# Designing a minibinder against CheX, swap by swap

A phenylalanine with methionines close by on either side is the landmark of this site on chemotaxis protein CheX from Oceanobacillus.

The target sequence: MVLTKEERNRSVVFLLNGMNTSLKSIIPIQSEIAKPTLVGSSLSLHFGVLIGFTGDVKGKLILAGDPSVFGAIGEAMFGMAVEGEMLASFSGELGNMLAGNLSTTIIQNGIKTDITAPTIMQGSTALSGYEKALQLSVVFEKIGKLDIYLLLD

The starting binder, a 65-residue miniprotein: MKVVIRYKNGYITLHLKYRHKGLKRYPELTLRFKANEESLRRILKIIEFYRKFYKIDELEIYREE

In silico complex, binder last:
């Protein structure tokens, strides 16, 4: 199925609304979720997770933040410290859960989609090759900030 | 969800495999711990977190040398 520009825009709005619900369901930490903003044709991060959407809806979900924020989220979810080598695995898993829940939400309308394996980005990383990204900043109480980027083709 | 616990060479490996409703891909998580009681407690906590979202369909426990 080929989505029109209007259908794609509605899918974006639907995904953003679903993101708030998914974040609060999966991550047991109080958070303030900012309104989405448009950001330019490149973005930079020092630690993050990339999950691809495939099928009828194509694009990327990117989680970016301080490694300590990912570690604290993991600790809240699992009740144990998440550090070192385990941090990358957990961060990818957080991406799996968020992207998967969002994808399940959009499948209701007969749209076929799936997610890719997570890619962990460490060190100074710049991403380009897109015109615009939607950014959603999430501040977790007493922990820090996680930036979420949504790039839909 | 499929849960595999494998004891081998002084380590415990936890392997989780689950599926989001309607998706083809099965996310997987593999974690390795030194074989001791603390690690087992950690493994059980992880499994309990996932059980909030995914029913356990298969559970396999292996001991290898």
């Amino acid at each position: 199925m080929v989505l029109t520009k209007e259908e794609r825009n509605r899918s974006v709005v639907f995904l953003l609304n679903g993101m708030n619900t998914s974040l609060k369901s999966i991550i047991p930490i109080q958070s303030e979720i900012a309104k989405p903003t448009l950001v330019g044709s490149s973005l930079s991060l020092h630690f993050g997770v990339l999950i691809g959407f495939t099928g009828d809806v194509k694009g990327k979900l990117i989680l970016a933040g301080d490694p300590s924020v990912f570690g604290a989220i993991g600790e809240a979810m699992f009740g144990m410290a998440v550090e070192g080598e385990m941090l990358a695995s957990f961060s990818g898993e957080l991406g799996n859960m968020l992207a998967g829940n969002l994808s399940t939400t959009i499948i209701q309308n007969g749209i076929k989609t799936d997610i890719t394996a997570p890619t962990i980005m460490q060190g100074s990383t710049a991403l380009s090759g897109y015109e615009k990204a939607l950014q959603l900043s999430v501040v977790f109480e007493k922990i820090g900030k996680l930036d979420i980027y949504l790039l839909l083709d | 969800m499929k849960v595999v616990i494998r004891y081998k060479n002084g380590y415990i490996t936890l392997h989780l495999k689950y599926r989001h409703k309607g998706l083809k891909r099965y996310p997987e998580l593999t974690l390795r711990f030194k074989a001791n009681e603390e690690s087992l407690r950690r493994i059980l906590k992880i499994i309990e977190f996932y059980r909030k979202f995914y029913k356990i369909d298969e559970l396999e426990i292996y001991r290898e040398e």

Every structure here is a computer model, and every binding outcome is a prediction drawn from those models, not a measurement. Each round makes one swap in the binder and compares the result with the parent, the best design so far. The first parent has no reliable placement on the target.

## Round 1: F49P

Would F49P be a step backward for this binder? Yes, predicted binding worsens. Neither version docks convincingly, so contacts offer no explanation, but position 49 lies in the binder's helix, which proline may disrupt. The parent stays.

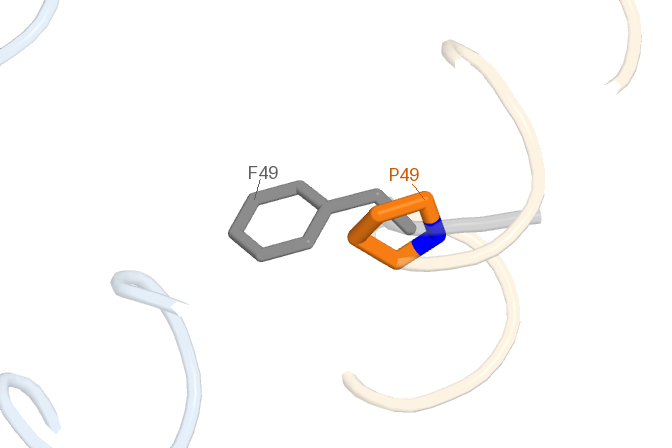
F49P, with the old binder overlaid on the new pose and no target residue near enough to draw; close-ups show old side chains in gray, new ones in orange and target residues in blue. Throughout, dashed lines are the polar contacts of just the one model drawn; the text goes by what most predictions agree on, which may be fewer bonds.

## Round 2: R42P

Does R42P enhance binding to the target? No, modelled binding is about the same. This proline also enters the helix, but with the binder unsettled before and after, there may be little to lose. The swap is dropped.

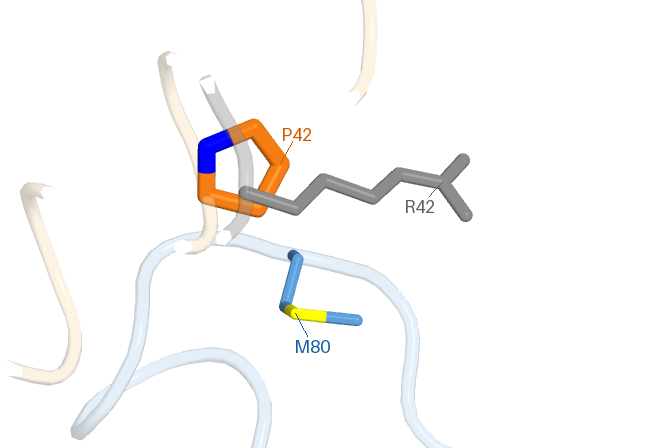
R42P beside target M80.

## Round 3: F49L

Is F49L worth synthesizing for tighter binding? Probably not; predicted binding looks unchanged. The design does find a placement, with the helix's new leucine against target M77 and F78. That hydrophobic contact brings no overall gain, so the parent stays.

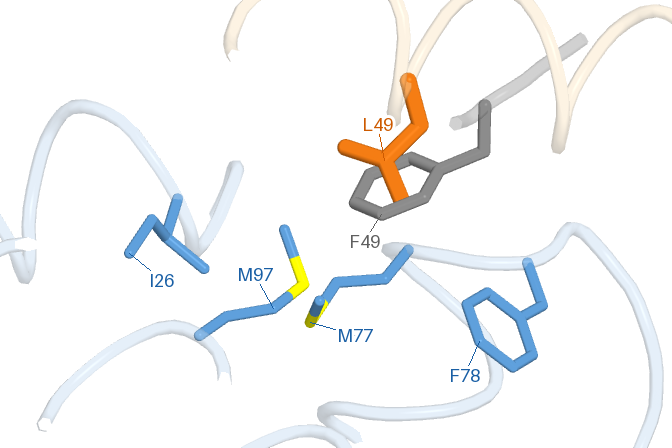
F49L with target I26, M77, F78 and M97.

## Round 4: K45L

Would K45L set the binder back? No, the prediction is more like standing still. Trading a charged helix residue for a greasy one leaves the binder's placement as uncertain as before, and lysine remains.

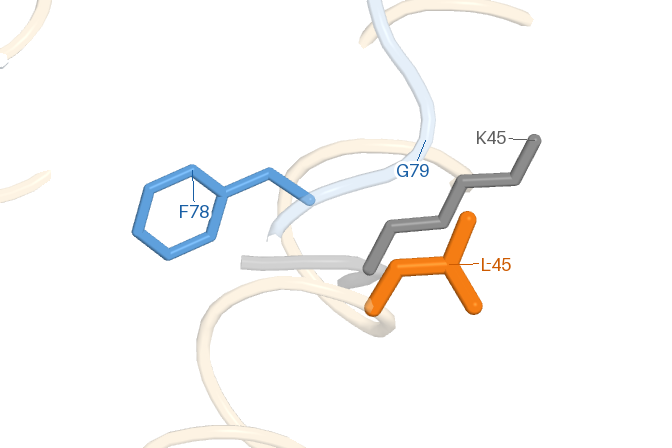
K45L near target F78 and G79.

## Round 5: L23K

Does L23K strengthen binding? No, it reduces computed binding. A hydrophobic side chain in a binder loop becomes a charged one, but neither version has a dependable pose to show why that hurts. Leucine stays.

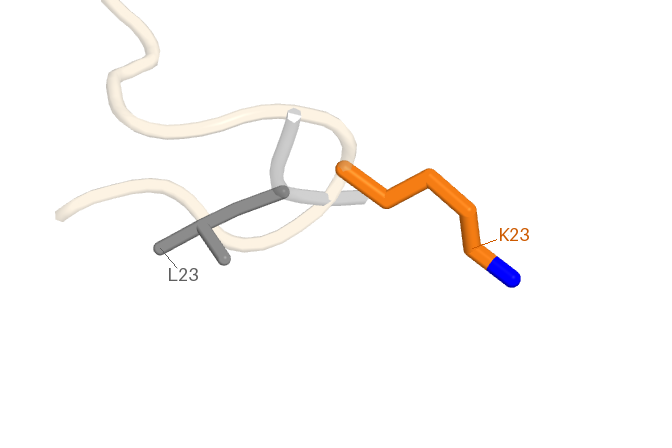
L23K, with the old binder overlaid on the new pose and no target residue in drawing range.

## Round 6: Y50K

Is Y50K worth making? Probably not; expected binding hardly moves. Lysine replaces an aromatic ring in the helix, and the binder remains unplaced, so this says little about what the position needs. The parent stands.

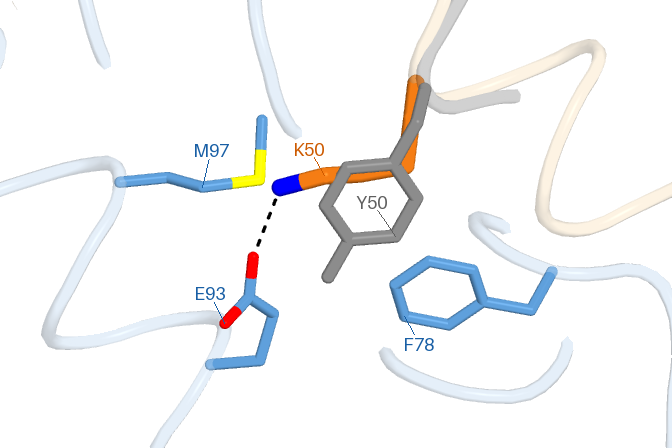
Y50K with target F78, E93 and M97.

## Round 7: H20I

Would H20I be a step backward? No, predicted binding stays about level. The variant gains a pose in which this loop isoleucine rests on target G100, where the lack of a side chain leaves room to approach. With no overall advantage, it is not kept.

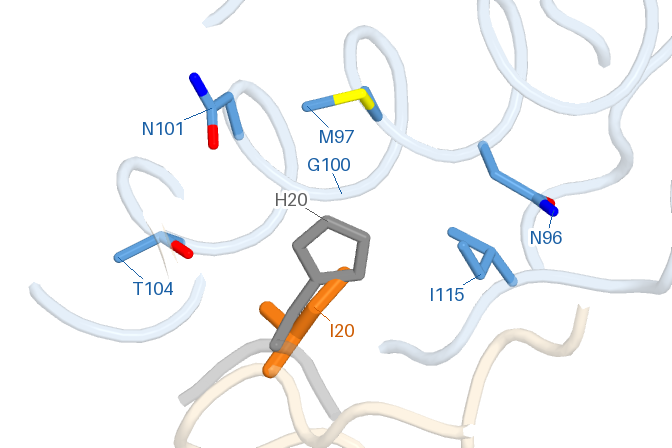
H20I near target M97, G100, N101 and T104.

## Round 8: L29F

Does L29F enhance binding? Yes, it enhances predicted binding. Where the leucine version has no settled pose, phenylalanine on the binder's third strand nestles against target F78, S89, F90 and E93. A broad, flat ring meeting the target's aromatic side chains plausibly anchors the binder. This becomes the parent.

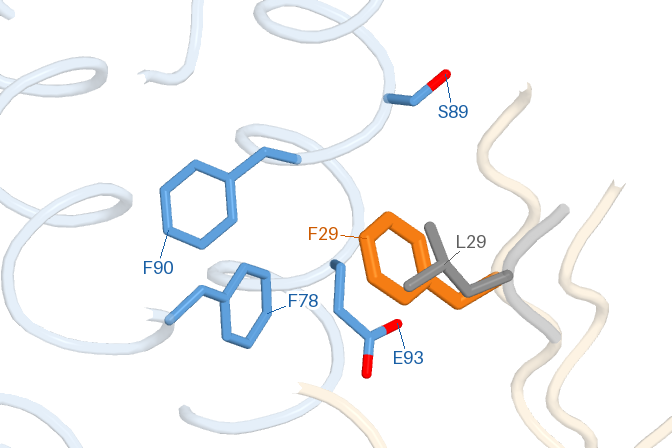
L29F among target F78, S89, F90 and E93.

## Round 9: F29I

Is F29I worth synthesizing? No, it is predicted to bind worse. The ring's contacts with target F78, S89, F90 and E93 give way to an uncertain placement. Isoleucine is hydrophobic and suits strands, so shape and reach seem to matter here too. Phenylalanine stays.

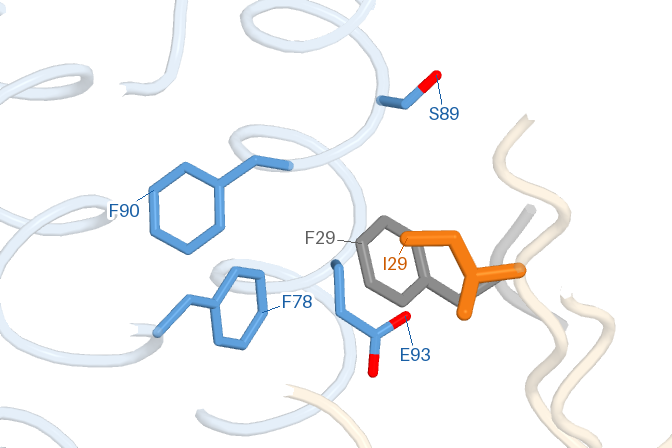
F29I with target F78, S89, F90 and E93.

## Round 10: I46V

Would I46V be a step backward? No, the model calls it a step forward. This helix position touches target F78 and M80 with either side chain. Elsewhere, binder R32 gains a salt bridge to target E85 and binder K45 a hydrogen bond to the backbone of target G79, while binder R25 loses one to the backbone of target I115. The smaller valine may let the binder seat differently. It is carried forward.

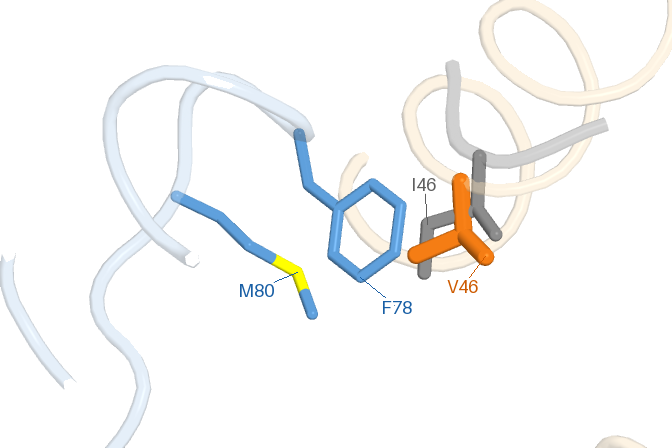
I46V against target F78 and M80.

## Round 11: F29A

Does F29A improve binding? No, it sharply reduces predicted binding. Alanine's methyl group presumably cannot span the surface that the ring covers across target F78, S89, F90 and E93, and the binder loses its defined pose. The parent stays.

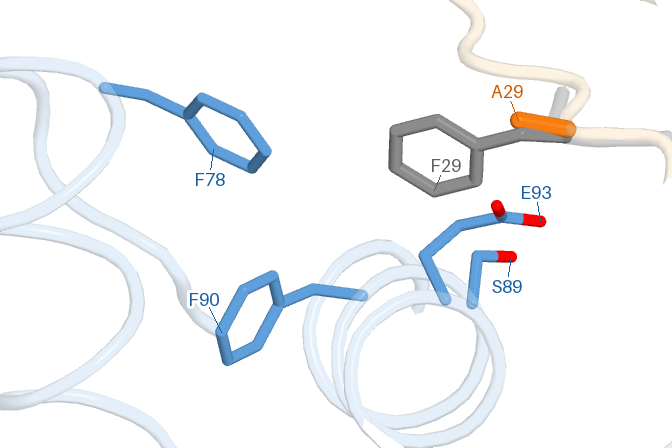
F29A with target F78, S89, F90 and E93.

## Round 12: F29R

Is F29R worth making for a tighter binder? No, modelled binding is weaker. The binder adopts another pose, and arginine makes no lasting contact with the target. Although target E93 offers an opposite charge, a flexible, charged side chain appears a poor substitute for a ring beside target F78 and F90. The swap is rejected.

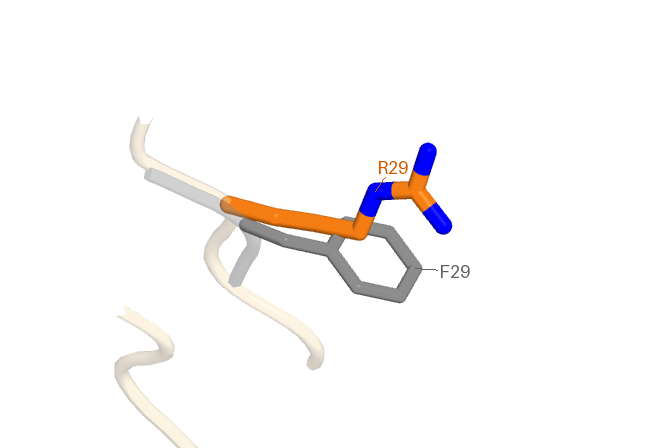
F29R, with the old binder overlaid on the new pose and no target residue close enough to show.

## Round 13: R25P

Would R25P set the binder back? Yes, predicted binding worsens greatly. In the parent, this loop arginine lies against target T116 and A117, and its backbone hydrogen-bonds to target D114. With proline, no reliable pose remains. Proline lacks an amide hydrogen and constrains the chain, either of which could spoil that pairing. Arginine stays.

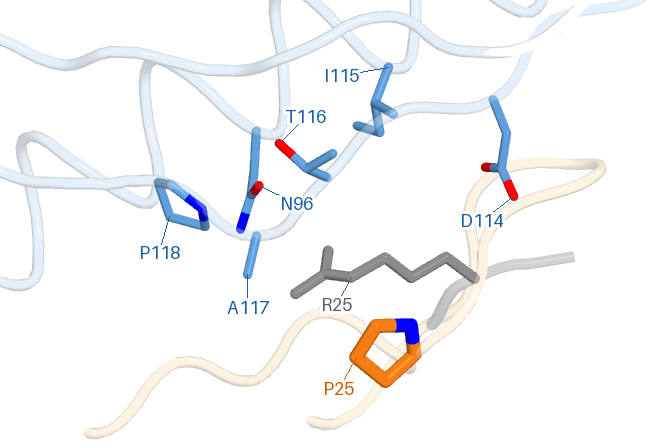
R25P near target D114, I115, T116 and A117.

## Round 14: L23Q

Does L23Q enhance binding? No, computed binding falls. The loop leucine touches target S103, I107, D114 and I115; glutamine keeps D114 and I115 and hydrogen-bonds to S103, but loses I107. Binder F53 picks up target I26, yet the backbone bonds from binder K21 and T30 to target T104 and S89 disappear, as does the salt bridge from binder R32 to target E85. Together with L23K, this suggests a preference for a nonpolar side chain. Leucine remains.

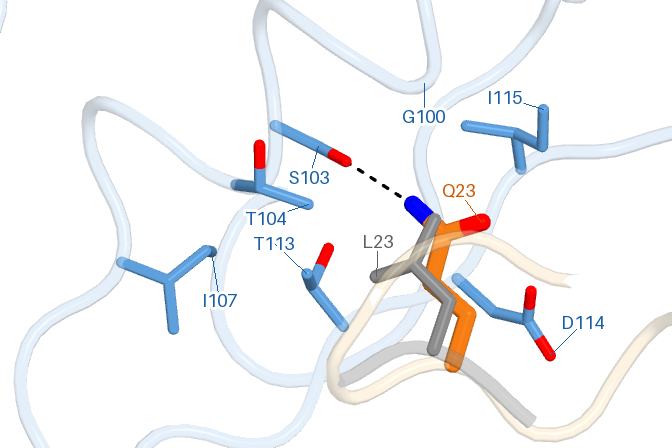
L23Q with target S103, I107, D114 and I115.

## Round 15: Y50I

Is Y50I worth synthesizing? No, it is expected to bind far worse. The helix tyrosine leans on target F78 and E93 and hydrogen-bonds to the latter. Isoleucine has neither a ring nor a polar group, which may be why the pose becomes uncertain. The parent is unchanged.

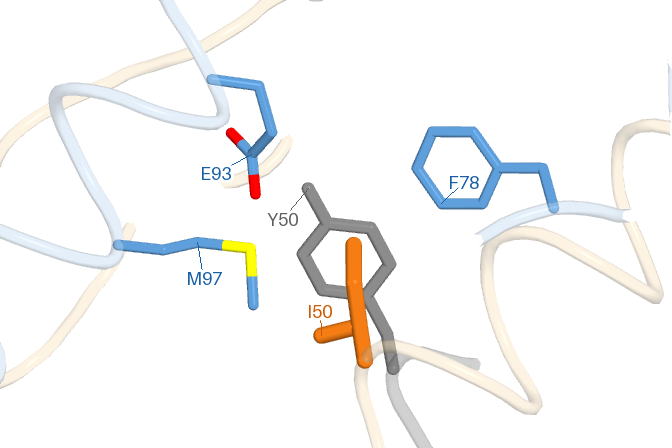
Y50I with target F78, E93 and M97.

## Round 16: P27N

Would P27N be a step backward? No, a predicted step forward. Both residues touch target N96, so the contacts do not explain the gain. Position 27 is on the binder's third strand, where replacing proline may relieve backbone strain. This is the new parent.

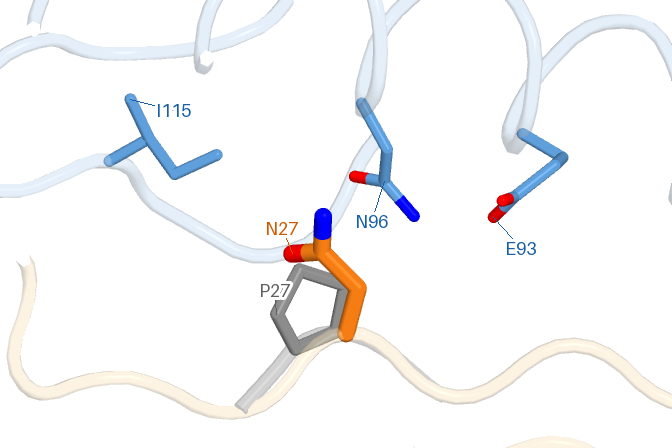
P27N near target E93, N96 and I115.

## Round 17: F29A

Does F29A enhance binding in this newer parent? No, predicted binding again drops steeply. The packing against target F78, S89, F90 and E93 goes, and the dependable pose with it. Asparagine at binder position 27 apparently cannot make up for the ring, which stays.

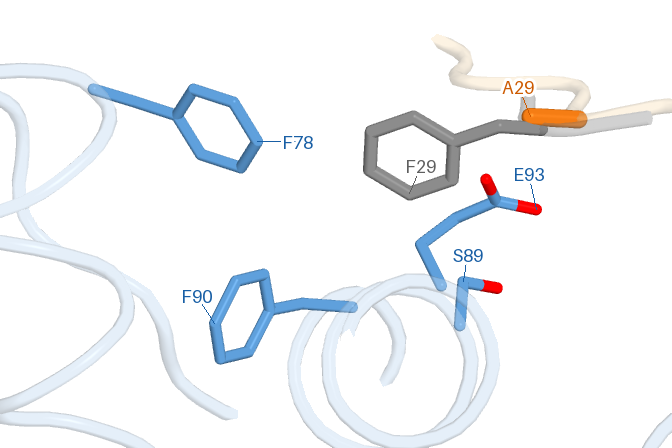
F29A in the newer parent, with target F78, S89, F90 and E93.

## Round 18: Y50H

Is Y50H worth making? Yes, likely so, as modelled binding improves. Histidine keeps tyrosine's contact with target F78 and its hydrogen bond to target E93, though it no longer packs against that glutamate. Binder F53, about a helical turn away, now reaches target S25, I26 and M97. A smaller polar ring may let the helix settle closer. The swap is kept.

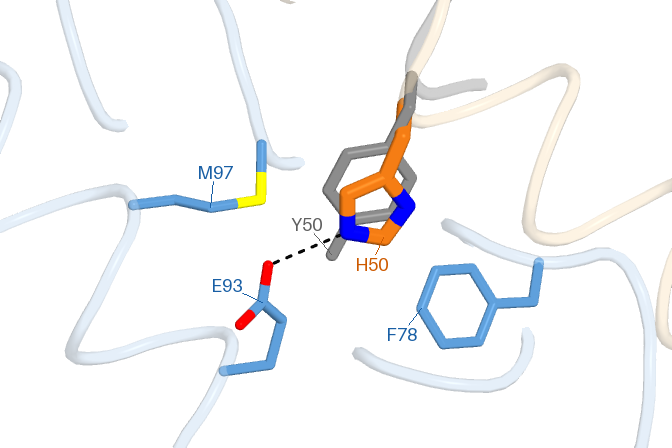
Y50H with target F78, E93 and M97.

## Round 19: K24E

Would K24E be a step backward? No, predicted binding more or less stands still. This loop residue hydrogen-bonds to target D114 through its backbone in both versions, which probably explains why reversing its charge matters so little. The parent stays.

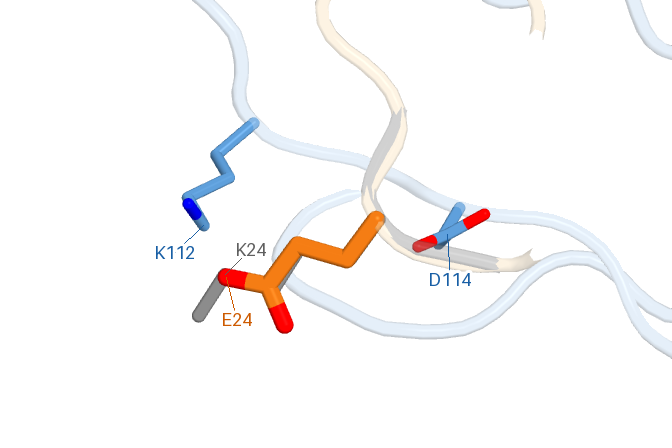
K24E beside target K112 and D114.

## The best design

The best design carries P27N+L29F+I46V+Y50H. It is predicted to bind far better than the start, with a confidently modelled interface.

Its sequence: MKVVIRYKNGYITLHLKYRHKGLKRYNEFTLRFKANEESLRRILKVIEFHRKFYKIDELEIYREE

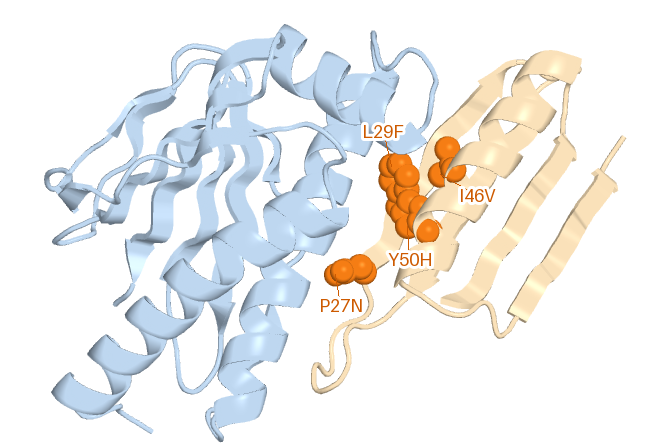
The final complex, with the target in pale blue, the binder in pale orange and the side chains that differ from the start as orange spheres.

## What does CheX want from a binder?

The predictions favor close coverage of the hydrophobic patch around target F78. Binder position 29 wants an aromatic ring against target F78 and F90: phenylalanine beats leucine, isoleucine, alanine and arginine. Position 50 does best with a ring that can also hydrogen-bond to target E93, histidine ahead of tyrosine. Valine is preferred to isoleucine at 46, and asparagine to proline at 27.

Around these, binder F49 and F53 cover target I26 and M97, while binder L31 and F33 meet target M86, though no round shows these side chains to be the best choices. In the binder's loop, the models favor nonpolar leucine at 23, against target I107 and I115, and backbone hydrogen bonds from 24 and 25 to target D114, with either charge tolerated at 24.

The predictions argue against removing the rings at binder positions 29 and 50, placing lysine or glutamine at 23, and putting proline at 25 or 49.